# Changes to a minibinder against a DUF2441 domain-containing protein

The target is a DUF2441 domain-containing protein from the Bacillus cereus group.

Target sequence: MGNFEKTKLYHIRNTNANSKLVIGQLLHAGQEYNPFYGVYEKKEIEKITMDPNYLLGLTTYYWHFARESTLEEVRREHFPSLPSRQKCLYVTSPENLNYWLETFKHTECQVVEVQIMGKLFKCDASLIEGNPKALSRVRNNAMRYWKGEIVNKEKVEYLVEGEVKVVHILNKKEINSITKKSGRVMTGFWQ

Starting binder sequence: MSRSERDEKIKVVLEILIDLYNETKDPEVKKRLAKLILEIAQLYGEDNPEEALEDIKEIVEEMAS

The predicted pose of the binder on its target:
Amino acid sequence: MGNFEKTKLYHIRNTNANSKLVIGQLLHAGQEYNPFYGVYEKKEIEKITMDPNYLLGLTTYYWHFARESTLEEVRREHFPSLPSRQKCLYVTSPENLNYWLETFKHTECQVVEVQIMGKLFKCDASLIEGNPKALSRVRNNAMRYWKGEIVNKEKVEYLVEGEVKVVHILNKKEINSITKKSGRVMTGFWQ
Amino acid sequence: MSRSERDEKIKVVLEILIDLYNETKDPEVKKRLAKLILEIAQLYGEDNPEEALEDIKEIVEEMAS
Repeated sequence: MGNFEKTKLYHIRNTNANSKLVIGQLLHAGQEYNPFYGVYEKKEIEKITMDPNYLLGLTTYYWHFARESTLEEVRREHFPSLPSRQKCLYVTSPENLNYWLETFKHTECQVVEVQIMGKLFKCDASLIEGNPKALSRVRNNAMRYWKGEIVNKEKVEYLVEGEVKVVHILNKKEINSITKKSGRVMTGFWQ
Repeated sequence: MSRSERDEKIKVVLEILIDLYNETKDPEVKKRLAKLILEIAQLYGEDNPEEALEDIKEIVEEMAS
């Protein structure tokens, strides 16, 4: 009956861009754009050069902006009770902590354990990440995402709306212990 | 990179951005894409005046619906 135990949930916070969290702190997700989406709100018109690589970078940036807008469009239309990716708090499980922590590899970050008193939605980021594609394809994949379909367990994420409490701040030993347990399995390419 | 190769890549960028503009429903995303597309098209036209006027008109028409 090990499957009855509640798993711990973690939030990874970029401390370069945000203040550090403290134990007992209450967070209220769902009212303001989160830091992930908030980058698009700060956009000023920048000087444009006619360098194709620079312009392709801008195109990719705006495609990601359109992707997130399209995901929200599908959510509002078909799944309005679910947390918005634009305003949620992102959390992860012990099994997925290493994967998500790797996405912060060039930033100072803090890993905190949280208690969720609001809405929690389990979903699969693999359905929506990847190279730019037609938004009609993005809409189709967004339906699968918002239905909670899981096709790649390594890229599971959780969206939180509502009240969240910081209950523990992980030190390096604790993080290493968790990530070593879920650590890299060398198959096929490791002889 | 040659001038011809650069210009061809910029046209591909414009095509991609116009497709994205037409596909998105969000007014804020559309507004920001329109601004970017028109700025790129204007700069392209300054570099290629002999072909630019009709191309720019077509771009604006594709976005005006």

All structures, and all judgments of how a change affects binding, are computed rather than measured.

## Design 1: R6W+T24E+L43P

R6W+T24E+L43P ranks far lower than the starting binder, which remains the baseline. In the baseline, binder R6 rests against target P52, T24 grazes target L135 and R139, and L43 meets target I48 and M50. The variant has no reliable placement, so its contacts are unknown. Proline lacks a backbone NH and may distort the binder's second helix, though its effect is not isolated.

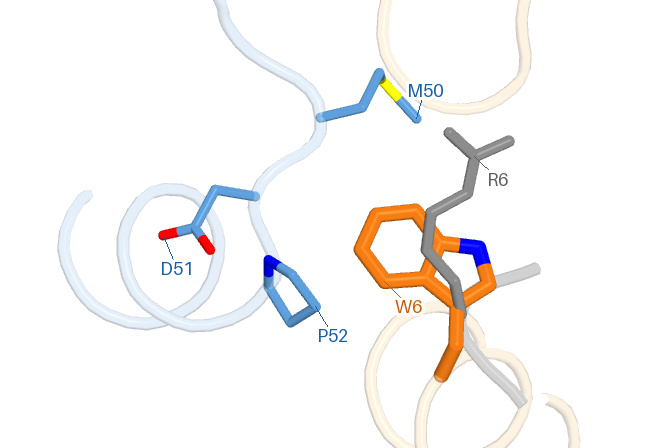
R6W near target M50, D51 and P52, with the old side chain gray, the new one orange and target residues blue. Only one of the repeated predictions is pictured each time, with dashes for its possible hydrogen bonds; the text counts only contacts that most of the models share.

## Design 2: L20F+D26E

Predicted binding is greatly reduced by L20F+D26E, and the baseline stays. Binder L20, on the first helix, nestles among target Y62, W63, A66 and L135, while D26, in the following loop, hydrogen-bonds to target S69. No dependable complex emerges for the variant. A rigid ring may crowd the leucine's site, or the longer acid may overshoot the serine.

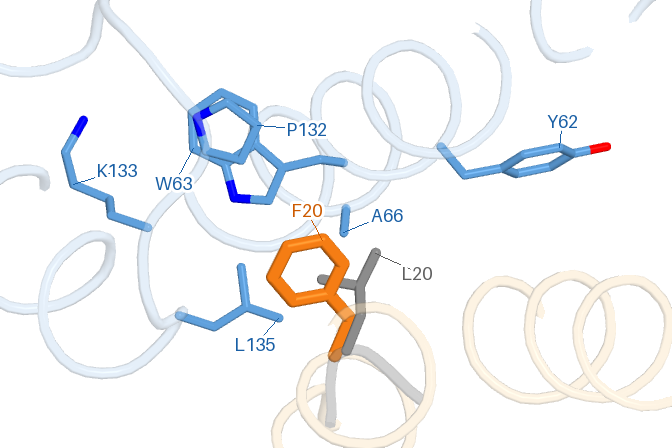
L20F among target Y62, W63, A66, P132, K133 and L135.

## Design 3: K9D+E23R

K9D+E23R is a much poorer predicted binder and is dropped. In the first helix, binder K9 lies against target P52, and E23 touches target L135 and hydrogen-bonds to its backbone. Both changes reverse a charge, and the model cannot settle on a binding mode. Arginine cannot take over glutamate's role as a hydrogen-bond acceptor, which is one possible cause.

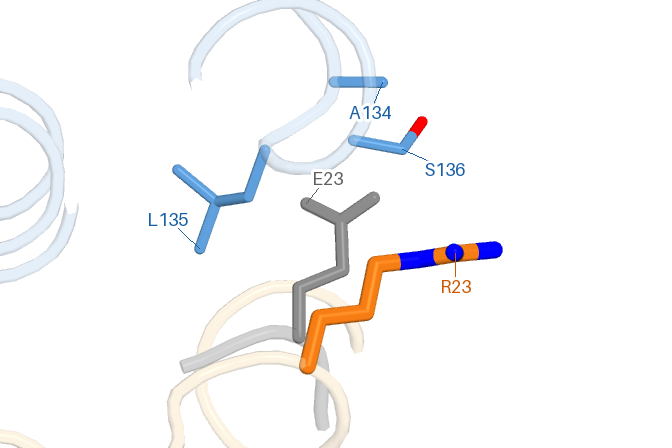
E23R beside target A134, L135 and S136.

## Design 4: K25L+R32D+I40L

K25L+R32D+I40L underperforms badly in silico, leaving the baseline in place. Binder L25 still touches target E73 but cannot form the lysine's salt bridge. On the second helix, R32 reaches the backbone of target Y40 and lies along target Y62 and F65, whereas the short D32 keeps only Y62. Binder L40 retains the contact with target L55, and I16 slips off target T59. The losses at positions 25 and 32 could both contribute.

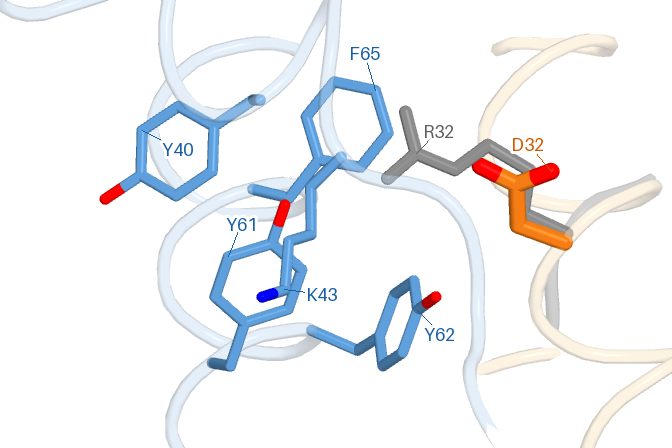
R32D with target Y40, K43, Y61, Y62 and F65.

## Design 5: D26N+R32K

D26N+R32K ranks higher and becomes the baseline. Binder N26 preserves the hydrogen bond to target S69, and its backbone now bonds to target E73. Binder K32 gives up target F65 but keeps Y62, and hydrogen-bonds to the backbone of target E41 as well as Y40. The salt bridge from binder K25 to target E73 is lost. The new hydrogen bonds may help, as may removing a negative charge near E73, but neither change is tested alone.

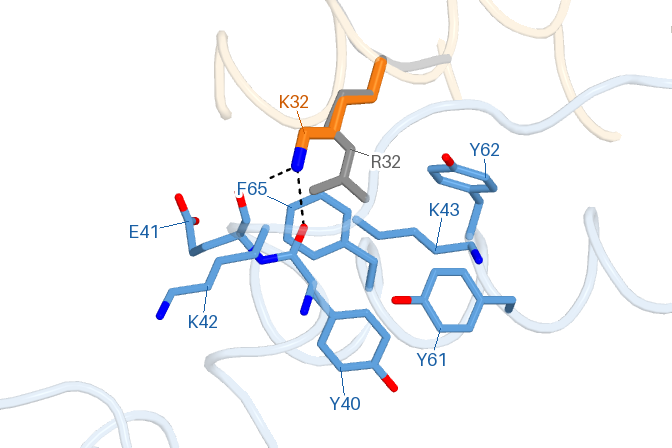
R32K with target Y40, E41, K42, K43, Y61, Y62 and F65.

## Design 6: R6L+I40M

R6L+I40M is expected to be a much weaker binder than the baseline and is set aside. Binder R6 contacts target P52, and I40 sits against target I48 and L55. The variant's position is too uncertain to read new contacts. Methionine is also hydrophobic, but it may fit this patch less well than the compact, branched isoleucine; the loss of the arginine could matter too.

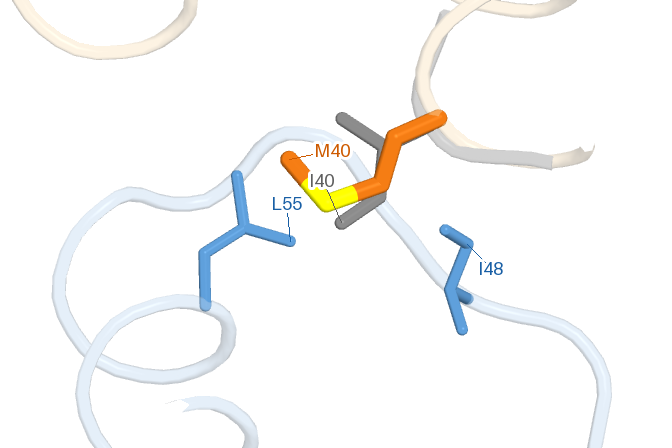
I40M next to target I48 and L55.

## Design 7: K9R+L43A+D47F

With K9R+L43A+D47F, predicted binding falls sharply, so the baseline holds. Binder R9 keeps target P52 and adds a hydrogen bond to target N53, and F47 settles against target M50, which D47 only brushes. However, A43 reaches only M50, losing the leucine's contact with target I48. Elsewhere, binder E28 comes close to the like-charged target E41, and binder E23 leaves target A134. Poorer packing and charge repulsion plausibly outweigh the additions.

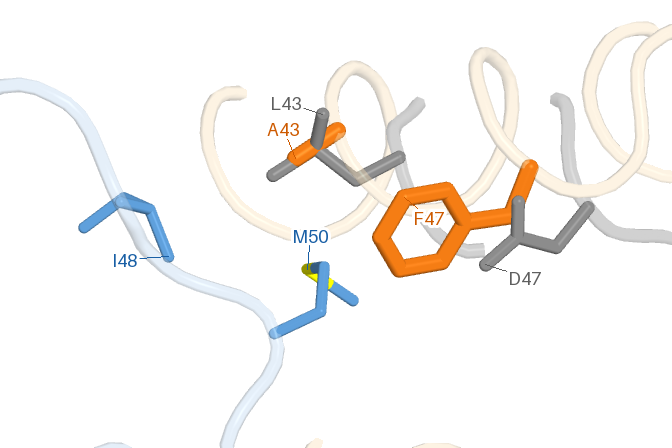
L43A and D47F beside target I48 and M50.

## Design 8: I10F+E23D

I10F+E23D ranks well below the baseline and is not kept. Binder I10, in the first helix, fits against target M50 and L55, while E23 touches target A134 and L135 and bonds to the L135 backbone. The variant yields no trustworthy arrangement. Phenylalanine may be too bulky for its site, and aspartate, a carbon shorter than glutamate, may fall short of the backbone.

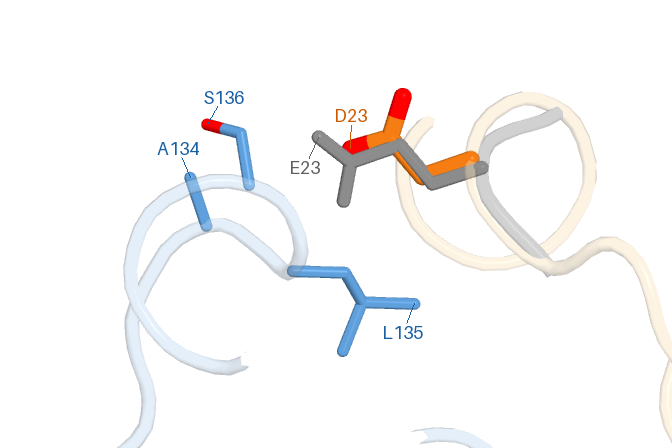
E23D near target A134, L135 and S136.

## Design 9: L20V+E23Q+N26Y

L20V+E23Q+N26Y is a far poorer predicted binder, and the baseline is unchanged. The original side chains form a run of contacts: binder L20 with target W63, A66 and L135, E23 with target A134 and L135, and N26 with target S69. The model cannot place the variant with confidence. Valine may underfill the leucine's site, and tyrosine is probably too long to reproduce the asparagine's hydrogen bond.

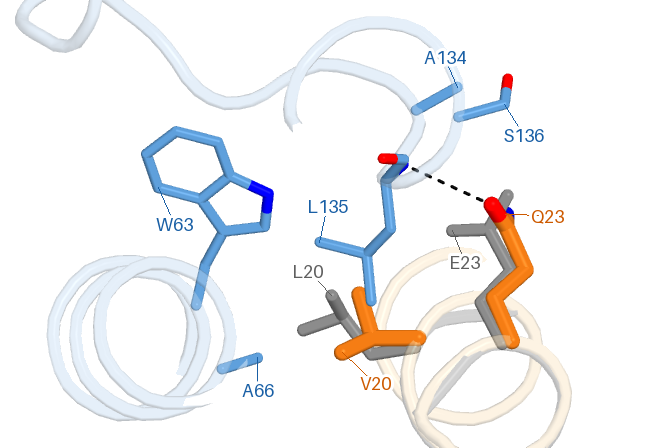
E23Q and L20V with target W63, A66, A134, L135 and S136.

## Design 10: I16F+K25R+K32I

I16F+K25R+K32I outperforms the baseline in silico and replaces it. On the first helix, binder I16 touches only target T59, whereas F16 also reaches target W63 and P132. Binder R25 restores the salt bridge to target E73, though it too lies near the like-charged target R139. Binder I32 trades the lysine's backbone hydrogen bonds for hydrophobic contact with target I45 and F65, while keeping Y62.

Binder V13, L33 and L36 lose contact with target L55, Y62 and L58, respectively. The added nonpolar burial and the salt bridge appear to more than compensate, although the credit cannot be divided among the changes.

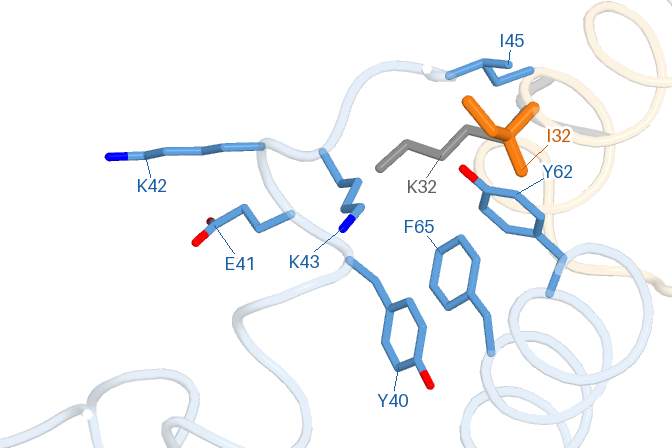
K32I with target Y40, E41, K42, K43, I45, Y62 and F65.

## Design 11: E23Q+L36M

Predicted binding is essentially unchanged by E23Q+L36M, so the baseline is retained. Binder Q23 keeps the contact and backbone hydrogen bond with target L135, but loses target A134 and the bond from its own backbone to target R139. In the second helix, M36 extends beyond the leucine's partners, target I45 and Y62, to target I48 and L58. Either both changes are nearly neutral or a gain offsets a loss.

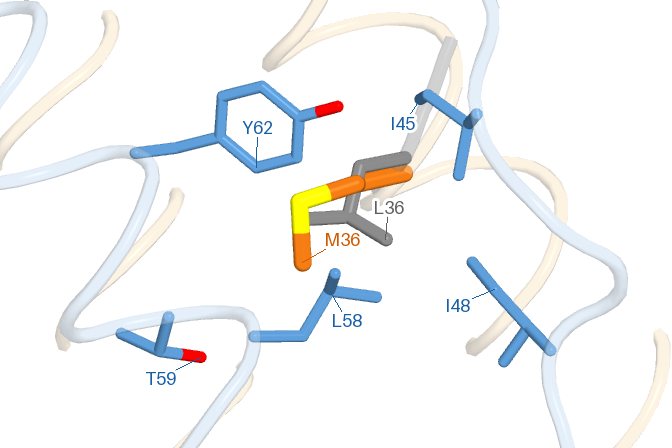
L36M among target I45, I48, L58, T59 and Y62.

## Design 12: V29T+E39F+L43V

V29T+E39F+L43V ranks much lower and is discarded. All three positions lie on the binder's second helix, where V29 meets target F65 and A66, E39 meets target I48, and L43 meets target I48 and M50. No credible complex is predicted. Threonine would bring a hydroxyl to a nonpolar patch, while valine shortens the reach at position 43 and suits a helix less well; either could contribute.

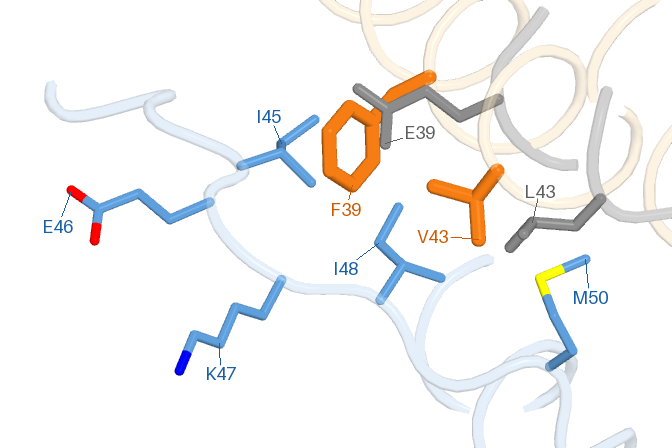
E39F and L43V near target I45, E46, K47, I48 and M50.

## Design 13: N26D+I32E

N26D+I32E is expected to be a weaker binder, and the baseline stands. Binder D26 engages target S69 just as N26 does. Binder E32 stays against target Y62 and F65 but loses target I45, while binder L33 regains Y62. A carboxylate beside these aromatic rings may be costly to desolvate, consistent with the R32D design. The returning negative charge at position 26 may also play a part.

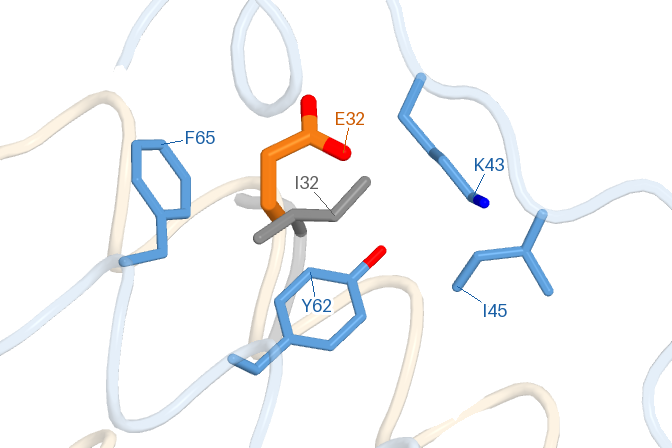
I32E with target K43, I45, Y62 and F65.

## Design 14: K35A+E39M+I40F

Predicted binding drops steeply with K35A+E39M+I40F, which is not carried forward. Along the binder's second helix, A35 barely reaches the lysine's partner, target I45. Binder M39 exchanges target I48 for I45, K47 and L55, and F40 exchanges I48 for L56 while keeping L55.

The binder shifts, gaining contacts that include a salt bridge from its R25 to target E77, but binder K9 leaves target P52 and I10 leaves target M50 and L55. The larger side chains may be prying this end of the first helix away.

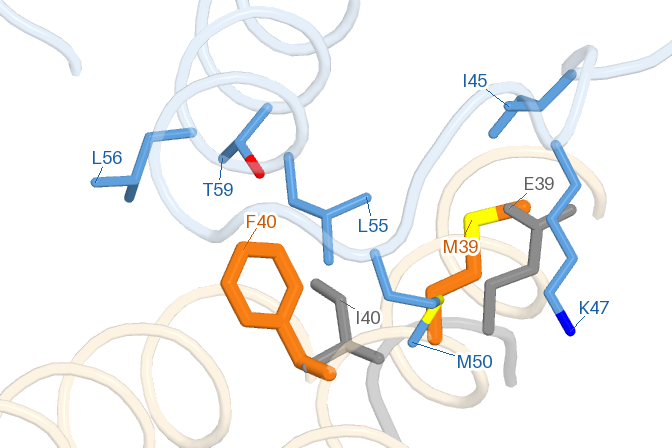
E39M and I40F with target I45, K47, M50, L55, L56 and T59, with the old binder overlaid on the new pose.

## Design 15: E23Q+L36A

E23Q+L36A underperforms the baseline by a wide margin in silico and is dropped. Binder Q23 contacts target L135 as in design 11, while A36 keeps target Y62 but loses target I45. Binder R25 loses its packing against target E73, and binder M1 and V13 pick up contacts elsewhere.

Design 11 differs only in having methionine at position 36 and matches the baseline, so the drop traces to the alanine. This position apparently needs a sizeable hydrophobic side chain.

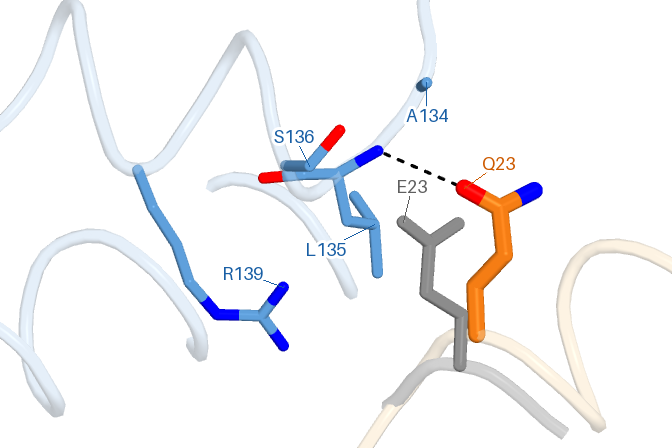
E23Q beside target A134, L135, S136 and R139.

## Design 16: F16R+N26L

F16R+N26L ranks lower, so the baseline remains. Binder R16 only skims target L56 and T59, giving up the phenylalanine's contacts with target W63 and P132. Binder L26 touches target S69 and E73 but cannot hydrogen-bond through its side chain. Binder V13 gains contacts nearby, while R25 loses its packing against target E73. Both changes plausibly hurt, by placing a charge at a nonpolar site and a nonpolar group at a polar one.

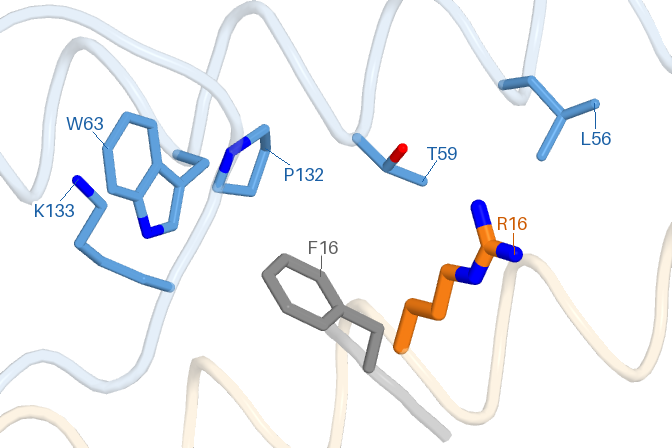
F16R with target L56, T59, W63, P132 and K133.

## The resulting binder

The best overall is design 10, which carries I16F+K25R+D26N+R32I relative to the start. It ranks higher than the starting binder and has a confidently predicted interface.

Final binder sequence: MSRSERDEKIKVVLEFLIDLYNETRNPEVKKILAKLILEIAQLYGEDNPEEALEDIKEIVEEMAS

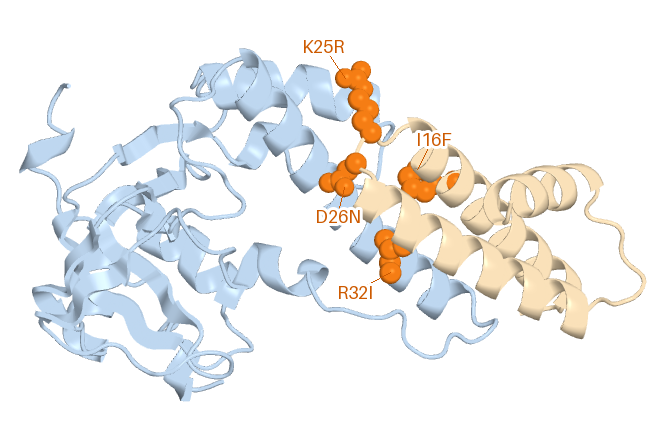
The whole final complex, with the target pale blue, the binder pale orange and side chains that differ from the start as orange spheres.

## What this target wants from a binder

The predictions favor closely fitted hydrophobic side chains on both helices. On the first, binder I10 covers target M50 and L55, F16 spans target T59, W63 and P132, and L20 meets target W63, A66 and L135. On the second, binder V29 and I32 cover target F65 and its neighbors, while I40 and L43 meet the patch around target I48. Binder position 36 needs bulk against target I45 and Y62, with leucine or methionine serving.

Around the binder's loop, the predictions favor polar partners: glutamate, or possibly glutamine, at 23 for the target L135 backbone, arginine at 25 for target E73, and asparagine at 26 for target S69.

The clearest thing to avoid is alanine at binder position 36. Acids at 32, arginine at 16, and replacements for I10, L20, I40 or L43 also appear only in poorer predicted binders, though always alongside other changes. New contacts are not enough when established packing is lost to make them.